User: The target is gluconolactonase from Zymomonas mobilis: NGSTIGKITKFSPRLDAILDVSTPIEVIASDIQWSEGPVWVKNGNFLLFSDPPANIMRKWTPDAGVSIFLKPSGHAEPIPAGQFREPGSNGMKVGPDGKIWVADSGTRAIMKVDPVTRQRSVVVDNYKGKRFNSPNDLFFSKSGAVYFTDPPYGLTNLDESDIKEMNYNGVFRLSPDGRLDLIEAGLSRPNGLALSPDETKLYVSNSDRASPNIWVYSLDSNGLPTSRTLLRNFRKEYFDQGLAGLPDGMNIDKQGNLFASAPGGIYIFAPDGECLGLISGNPGQPLSNCCFGEKGQTLFISASHNVVRVRTKTFG

The starting nanobody is: QVQLQESGGGLVQPGSSLRLSCAASGFTFSNYWMHWVRQAPGKGPEWVSIISRTGSTTDYATSVKGRFSISRDNPSKTLYLQMNSLRPEDSAVYYCARESGHDRYESGSYYFDYRGQGTQVTVSS

Structure prediction before any mutation:
Amino acid sequence: NGSTIGKITKFSPRLDAILDVSTPIEVIASDIQWSEGPVWVKNGNFLLFSDPPANIMRKWTPDAGVSIFLKPSGHAEPIPAGQFREPGSNGMKVGPDGKIWVADSGTRAIMKVDPVTRQRSVVVDNYKGKRFNSPNDLFFSKSGAVYFTDPPYGLTNLDESDIKEMNYNGVFRLSPDGRLDLIEAGLSRPNGLALSPDETKLYVSNSDRASPNIWVYSLDSNGLPTSRTLLRNFRKEYFDQGLAGLPDGMNIDKQGNLFASAPGGIYIFAPDGECLGLISGNPGQPLSNCCFGEKGQTLFISASHNVVRVRTKTFG
Amino acid sequence: QVQLQESGGGLVQPGSSLRLSCAASGFTFSNYWMHWVRQAPGKGPEWVSIISRTGSTTDYATSVKGRFSISRDNPSKTLYLQMNSLRPEDSAVYYCARESGHDRYESGSYYFDYRGQGTQVTVSS
């Protein structure tokens, strides 16, 4: 007896292998101040997601619904007045060590959380002696390297923040041996990211309404970018159509289909770049990020004040 | 037609309390997250507070947290803002607003499809 939102739009018959347009977009959580960064924790079968303005990491299971997993999820309280728009955690992934790795906007670090004890520790908080802005999202390679984005969204006044130490908003790669590389410094608002299954491509979203792009970087054998191409620009969707959202979180299935947030909802792109379909919320309701969970055929989506799920034919 | 009508403003001394009300009509009030927004002369709109559909979740701008309290009564379709320990910098026209969306990327602002005419609060020292 759960409520549903939105709709699914088919742009290509190739969508039929991925999901049924009649599949409901089921509401599983409501009354969230702002949902972000969902991650499925297979060991224990539960969803975690962030509520960055509330400074809470929340847990969901079918039996218990929503509960508090960590409070604070990000910056320790009290929050310094005037310094943070979003003091909480954001993007999350289960790391190769079985811990929850967190793009922690308020702590201004990549953090990890023991899912049993709930203890937090810092993985990395600076590059060449300068503190990160407010990390937003992350994605692991098979070797255990982590790519992450560092836009200013957690900071009051964004690029003009009094506490911002870098004069750029970076995309970084942390290797398993601890080497940290700045791999892109030229994006105004790097946000979501994902690797293709063969790890030859890195997708990065730019959440800037002046430049609302999803980029595709070709990677060399060391996981470093060699070139980039534009997958899609969303200025028309944002400005002309007034659709909610900006390019944001993303995830990828085992066939390499990209599920990417942008104005209008979660867009589904085939590996060749063809746009196959769109999962939309209600009018004015952005869908900011997503993850695969359960047995790999459930797409969980952060949808502003809600968390929703969609059953898929594909596996994440 | 959607209407929102604010009341309860006035001229008060610093340290005083006021309670603002917002009467809603023309829509299913209990289906919407509601907000208070204020605007001082010569300044842009400032978000003040948010309340969920049921009232179970609330939040406040840092400038008013601990002093202001938002509430709602869904049967009477009324939104409230209790303002305590008022300061001269709280002087503004206060609007209740119905949420239609949120931009957390550039502006950090909520979008509102309807708001009322506002009620003036003046805190004079």

Where do they meet?

Expert: The binder's CDR1 and CDR2 loops sit against target Asp31 to Gln33. CDR3 reaches target Trp34, Glu86, Tyr153, Asp248 and His305, among others. Numbering runs sequentially along each chain, without an antibody scheme. All structures and binding outcomes here are computed, not measured.

User: Binder Thr54, in CDR2, only grazes target Asp31. Does predicted binding rise after p.Thr54Ala?

Expert: No, it is predicted to stay about flat. Alanine grazes Asp31 too, suggesting that the threonine hydroxyl adds little here. The starting design stays.

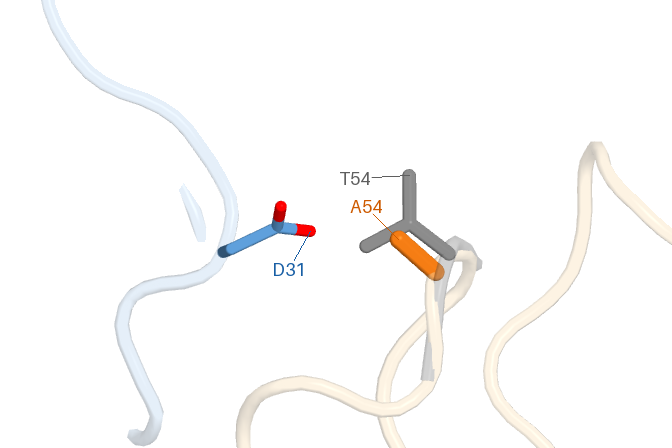
Close-up of p.Thr54Ala, with the old side chain gray, the new one orange and target Asp31 blue. Here and below, any dashes link polar atoms that lie close in one sampled model; the text counts only contacts that most of the models share.

User: Binder Tyr105, in CDR3, lies against target Tyr153, Ser207, Gly245, Leu246 and Asp248, hydrogen-bonding to the last. Does p.Tyr105Phe sacrifice modelled binding strength?

Expert: No, modelled strength is preserved. Phenylalanine keeps the same neighbours without the hydrogen bond, so packing probably matters more than the hydroxyl. Tyr105 is retained.

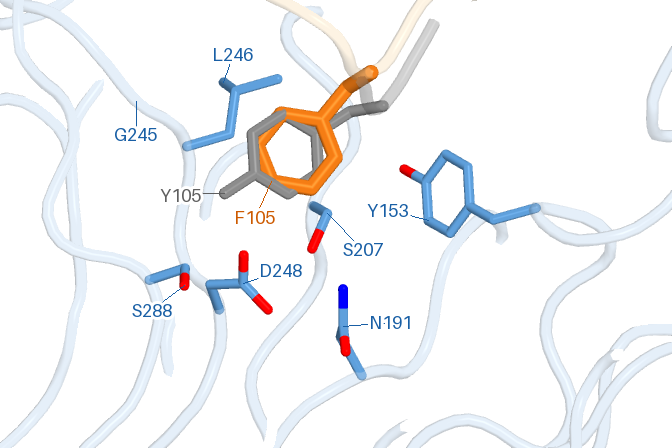
The p.Tyr105Phe site with target Tyr153, Ser207, Gly245, Leu246 and Asp248.

User: Binder Glu99, in CDR3, touches target His305 and hydrogen-bonds to it. Which way, if any, does predicted binding move with p.Glu99Asp?

Expert: Downward: predicted binding deteriorates sharply. No reliable pose emerges, so the new contacts are unknown. Aspartate keeps the charge but is one carbon shorter, which suggests that reaching His305 matters. Glu99 stays.

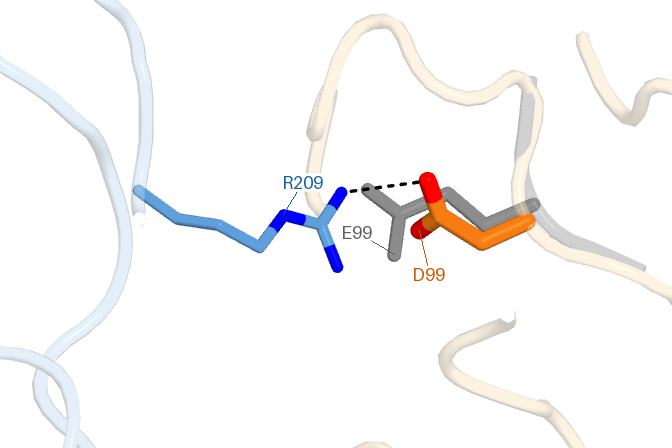
The p.Glu99Asp site with target Arg209, the previous binder laid onto the new pose.

User: Binder Ile50, in CDR2, just brushes target His305. Does computed binding rise after p.Ile50Trp?

Expert: No, computed binding falls steeply, and the binder cannot be placed with confidence. The bulky indole may not fit where isoleucine does, though no contacts confirm this. Ile50 stays.

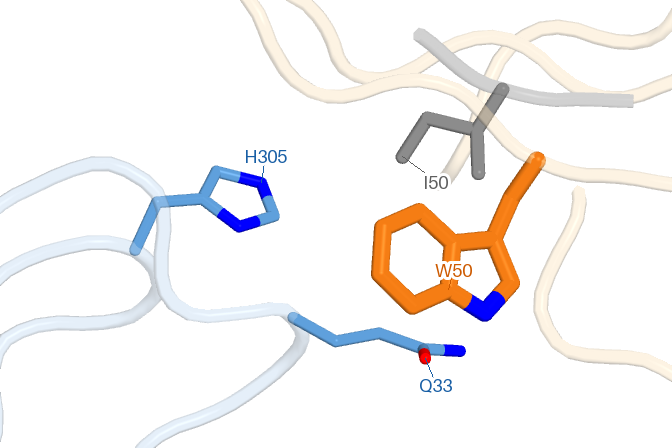
Close-up of p.Ile50Trp with target Gln33 and His305.

User: Binder Glu106, in CDR3, forms a salt bridge with target Arg189 and lies near the like-charged target Asp208. Does p.Glu106Asn sacrifice predicted strength?

Expert: No, predicted strength improves greatly. Asn106 rests against target Arg209, while binder Arg104 gains a salt bridge to target Glu36 and leaves target Pro53. Removing the repulsion from Asp208 plausibly outweighs the lost bridge, and the changes at Arg104 may help. This becomes the best design so far.

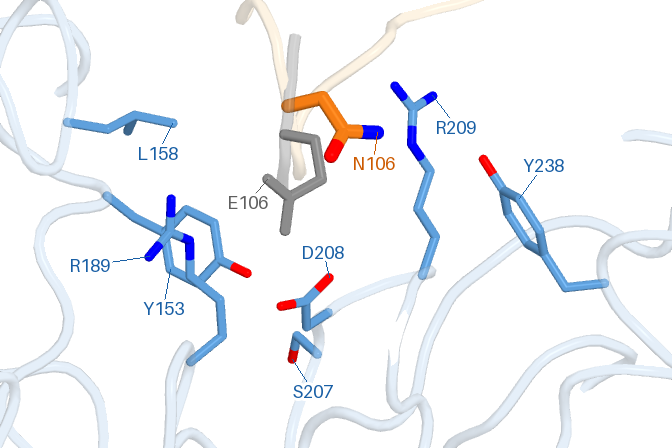
The p.Glu106Asn site with target Arg189, Asp208, Arg209 and Tyr238.

User: Binder Arg104, in CDR3, now pairs with target Glu36, Glu86 and Asp248, leans on Trp34 and hydrogen-bonds through its backbone to Arg85. What direction does modelled binding take with p.Arg104Met?

Expert: Downward: modelled binding is far worse, with no dependable pose. Methionine is long but cannot donate a side-chain hydrogen bond, which probably leaves this acidic cluster without a partner. Arg104 stays.

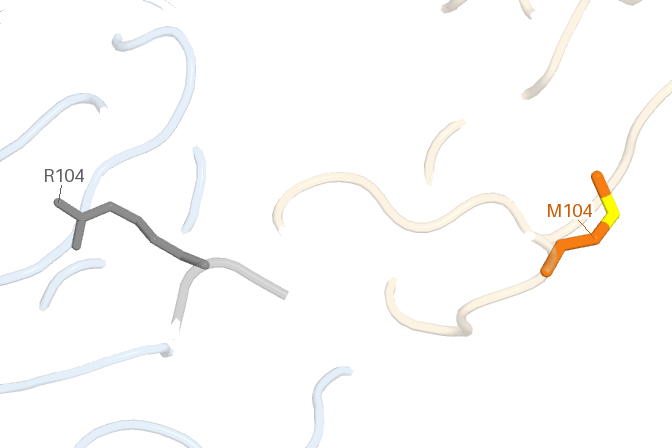
Close-up of p.Arg104Met, with the previous binder laid onto the new pose.

User: Binder His102, in CDR3, sits against target Trp34. Does predicted binding rise after p.His102Phe?

Expert: Yes, it is predicted to rise. Phenylalanine touches the same tryptophan, so the contacts alone do not explain the gain. A less polar ring may suit the indole better and cost less to take out of water. The substitution joins p.Glu106Asn in the best design so far.

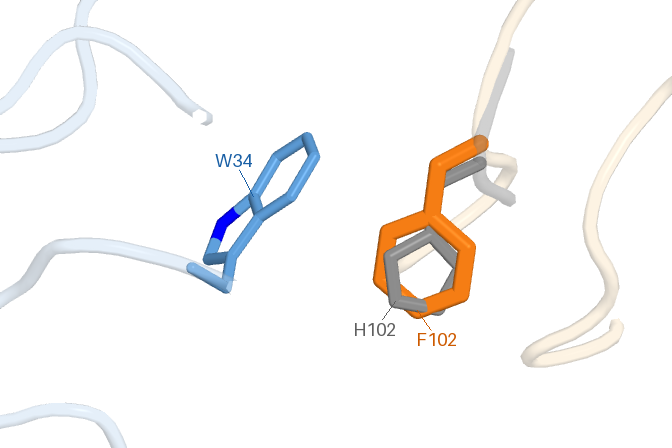
Close-up of p.His102Phe with target Trp34.

User: Binder Asp59, in CDR2, packs against target Gln33 and hydrogen-bonds to it. Does p.Asp59Ser cost any computed strength?

Expert: No, computed strength holds about level. Serine keeps the hydrogen bond but loses the packing, and binder framework residue Lys65 gains a salt bridge to target Glu77. The negative charge at position 59 seems dispensable, but this step is not carried forward.

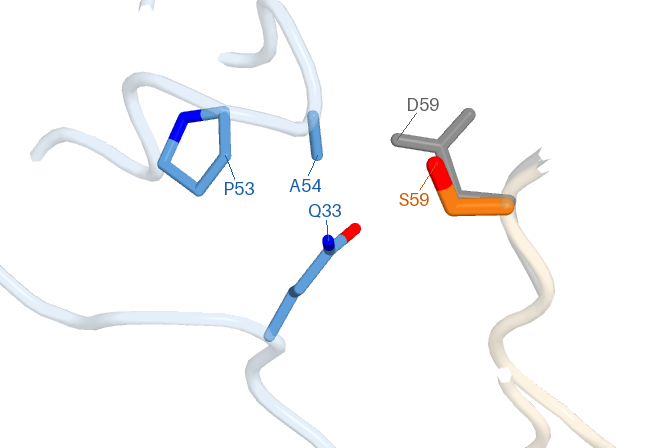
The p.Asp59Ser site with target Gln33, Pro53 and Ala54.

User: Binder Tyr105 still lies among target Tyr153, Ser207, Gly245, Leu246 and Asp248. Which way, if any, does p.Tyr105Arg shift predicted binding?

Expert: Downward, by a large predicted margin. Arg105 forms salt bridges with target Glu36, Glu86 and Asp248, but leaves Gly245 and Leu246, while binder Arg104 loses its bridge to Glu36. The adjacent arginines probably compete for the same acids while giving up useful packing. Tyr105 stays.

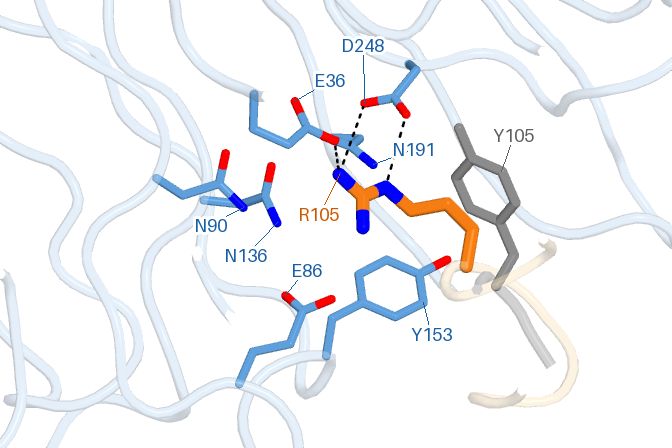
Close-up of p.Tyr105Arg with target Glu36, Glu86, Tyr153 and Asp248.

User: Binder Arg104 therefore still meets those target acids and Trp34. Does modelled binding rise after p.Arg104Asn?

Expert: No, modelled binding falls heavily, and the pose is uncertain. Asparagine can donate hydrogen bonds but is probably too short to reach the acids. Arg104 is kept.

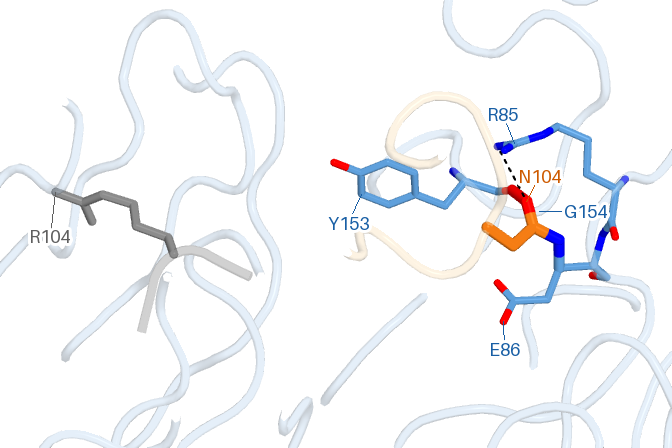
The p.Arg104Asn site with target Arg85, Glu86 and Tyr153, the previous binder laid onto the new pose.

User: Back at binder Asp59, which hydrogen-bonds to target Gln33, does p.Asp59Asn sacrifice predicted strength?

Expert: No, predicted strength improves. Asparagine keeps that bond and adds one to the backbone of target Pro53. Binder Ser52 and the Arg53 backbone gain hydrogen bonds to target Asp31, and binder Lys65 pairs with target Glu77, though binder Arg104 loses its bridge to target Asp248. Serine also removes the charge and allows the Lys65 pairing without benefit, so the added hydrogen bonds are the likelier cause. This is now the best design so far.

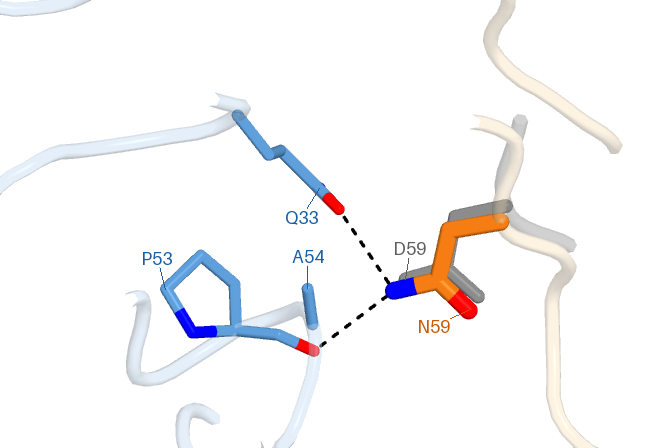
Close-up of p.Asp59Asn with target Gln33, Pro53 and Ala54.

User: Binder Tyr105 retains its packing and its hydrogen bond to target Asp248. What direction does computed binding take with p.Tyr105Leu?

Expert: There is no clear computed change. Leucine touches target Tyr153, Ser207, Leu246 and Asp248, losing the Asp248 hydrogen bond but making one from its backbone to Tyr153. An uncharged, hydrophobic side chain appears sufficient, even without a ring. Tyr105 remains.

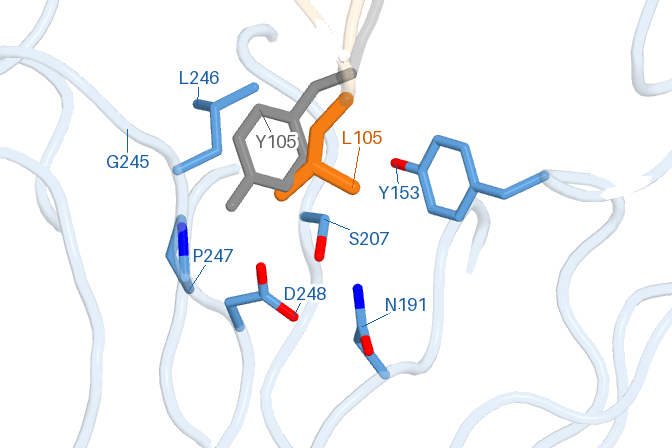
The p.Tyr105Leu site with target Tyr153, Ser207, Leu246 and Asp248.

User: Binder Glu99 still hydrogen-bonds to target His305. Does predicted binding rise after p.Glu99Thr?

Expert: No, it is predicted to fall sharply. Threonine makes no consistent target contact, and a new salt bridge from binder Arg53 to target Asp31 does not compensate. Like aspartate, threonine is probably too short to engage His305. Glu99 stays.

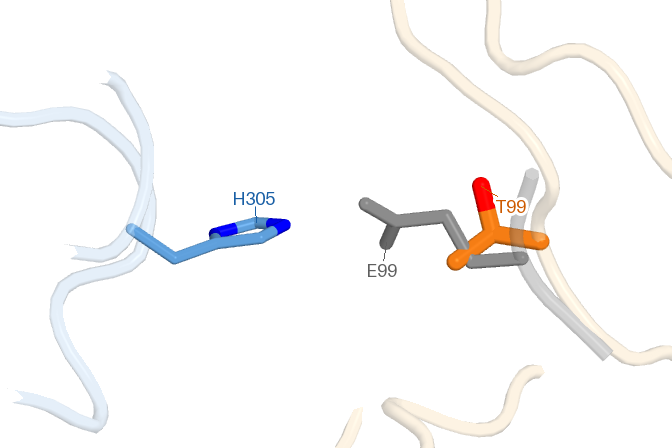
Close-up of p.Glu99Thr with target His305.

User: Binder Arg104 now touches target Trp34 and Tyr153, pairs with Glu36 and Glu86, and keeps its backbone bond to Arg85. Does p.Arg104Tyr sacrifice modelled strength?

Expert: No, modelled strength is preserved. Tyrosine gives up the salt bridges but keeps the Trp34 and Arg85 contacts and hydrogen-bonds to Glu86. Set beside methionine and asparagine, this suggests that length plus a hydrogen-bond donor matters more than charge. With no gain, Arg104 stays.

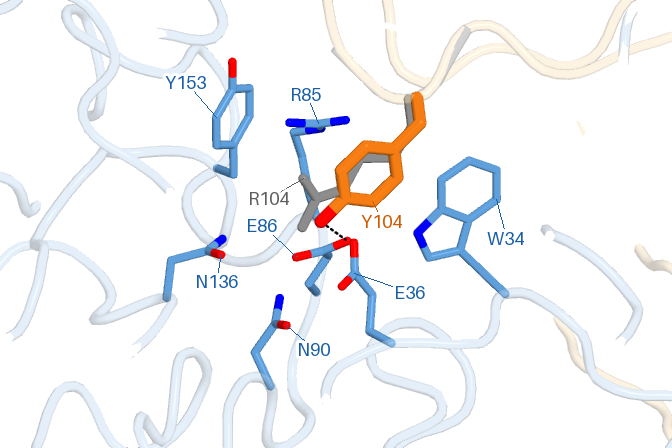
The p.Arg104Tyr site with target Trp34, Glu36, Arg85 and Glu86.

User: Which design comes out best overall?

Expert: The one carrying p.Asp59Asn, p.His102Phe and p.Glu106Asn, which has a confident modelled interface and is predicted to bind far better than the start: QVQLQESGGGLVQPGSSLRLSCAASGFTFSNYWMHWVRQAPGKGPEWVSIISRTGSTTNYATSVKGRFSISRDNPSKTLYLQMNSLRPEDSAVYYCARESGFDRYNSGSYYFDYRGQGTQVTVSS

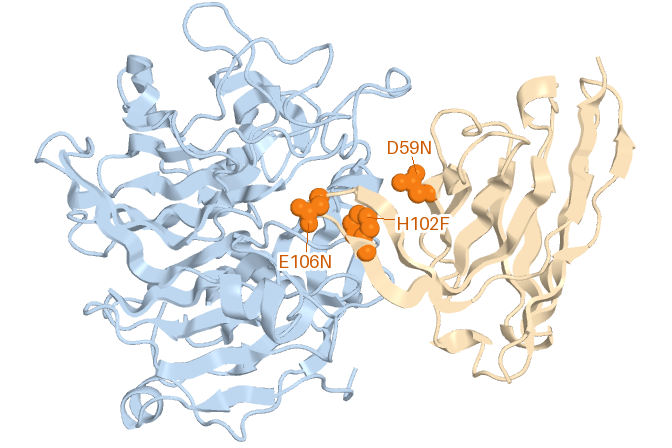
The whole final complex, with the target pale blue, the binder pale orange and the side chains that differ from the start as orange spheres.

User: What does this target want from a binder?

Expert: In the binder's CDR3, the predictions favor glutamate at 99 to reach target His305, and phenylalanine at 102 against target Trp34. Position 104 suits a long hydrogen-bond donor, arginine or tyrosine, facing target Glu86. Position 105 accepts tyrosine, phenylalanine or leucine against target Tyr153 and Leu246. At 106, neutral asparagine is much preferred to glutamate near target Asp208.

In CDR2, they favor asparagine at 59, linking target Gln33 and the Pro53 backbone. Binder Trp33, in CDR1, also covers target Asp31 to Gln33 and His305, although no step tests it.

They disfavor shortening binder residue 99, tryptophan at 50, arginine at 105, and a side chain at 104 that lacks either reach or a donor.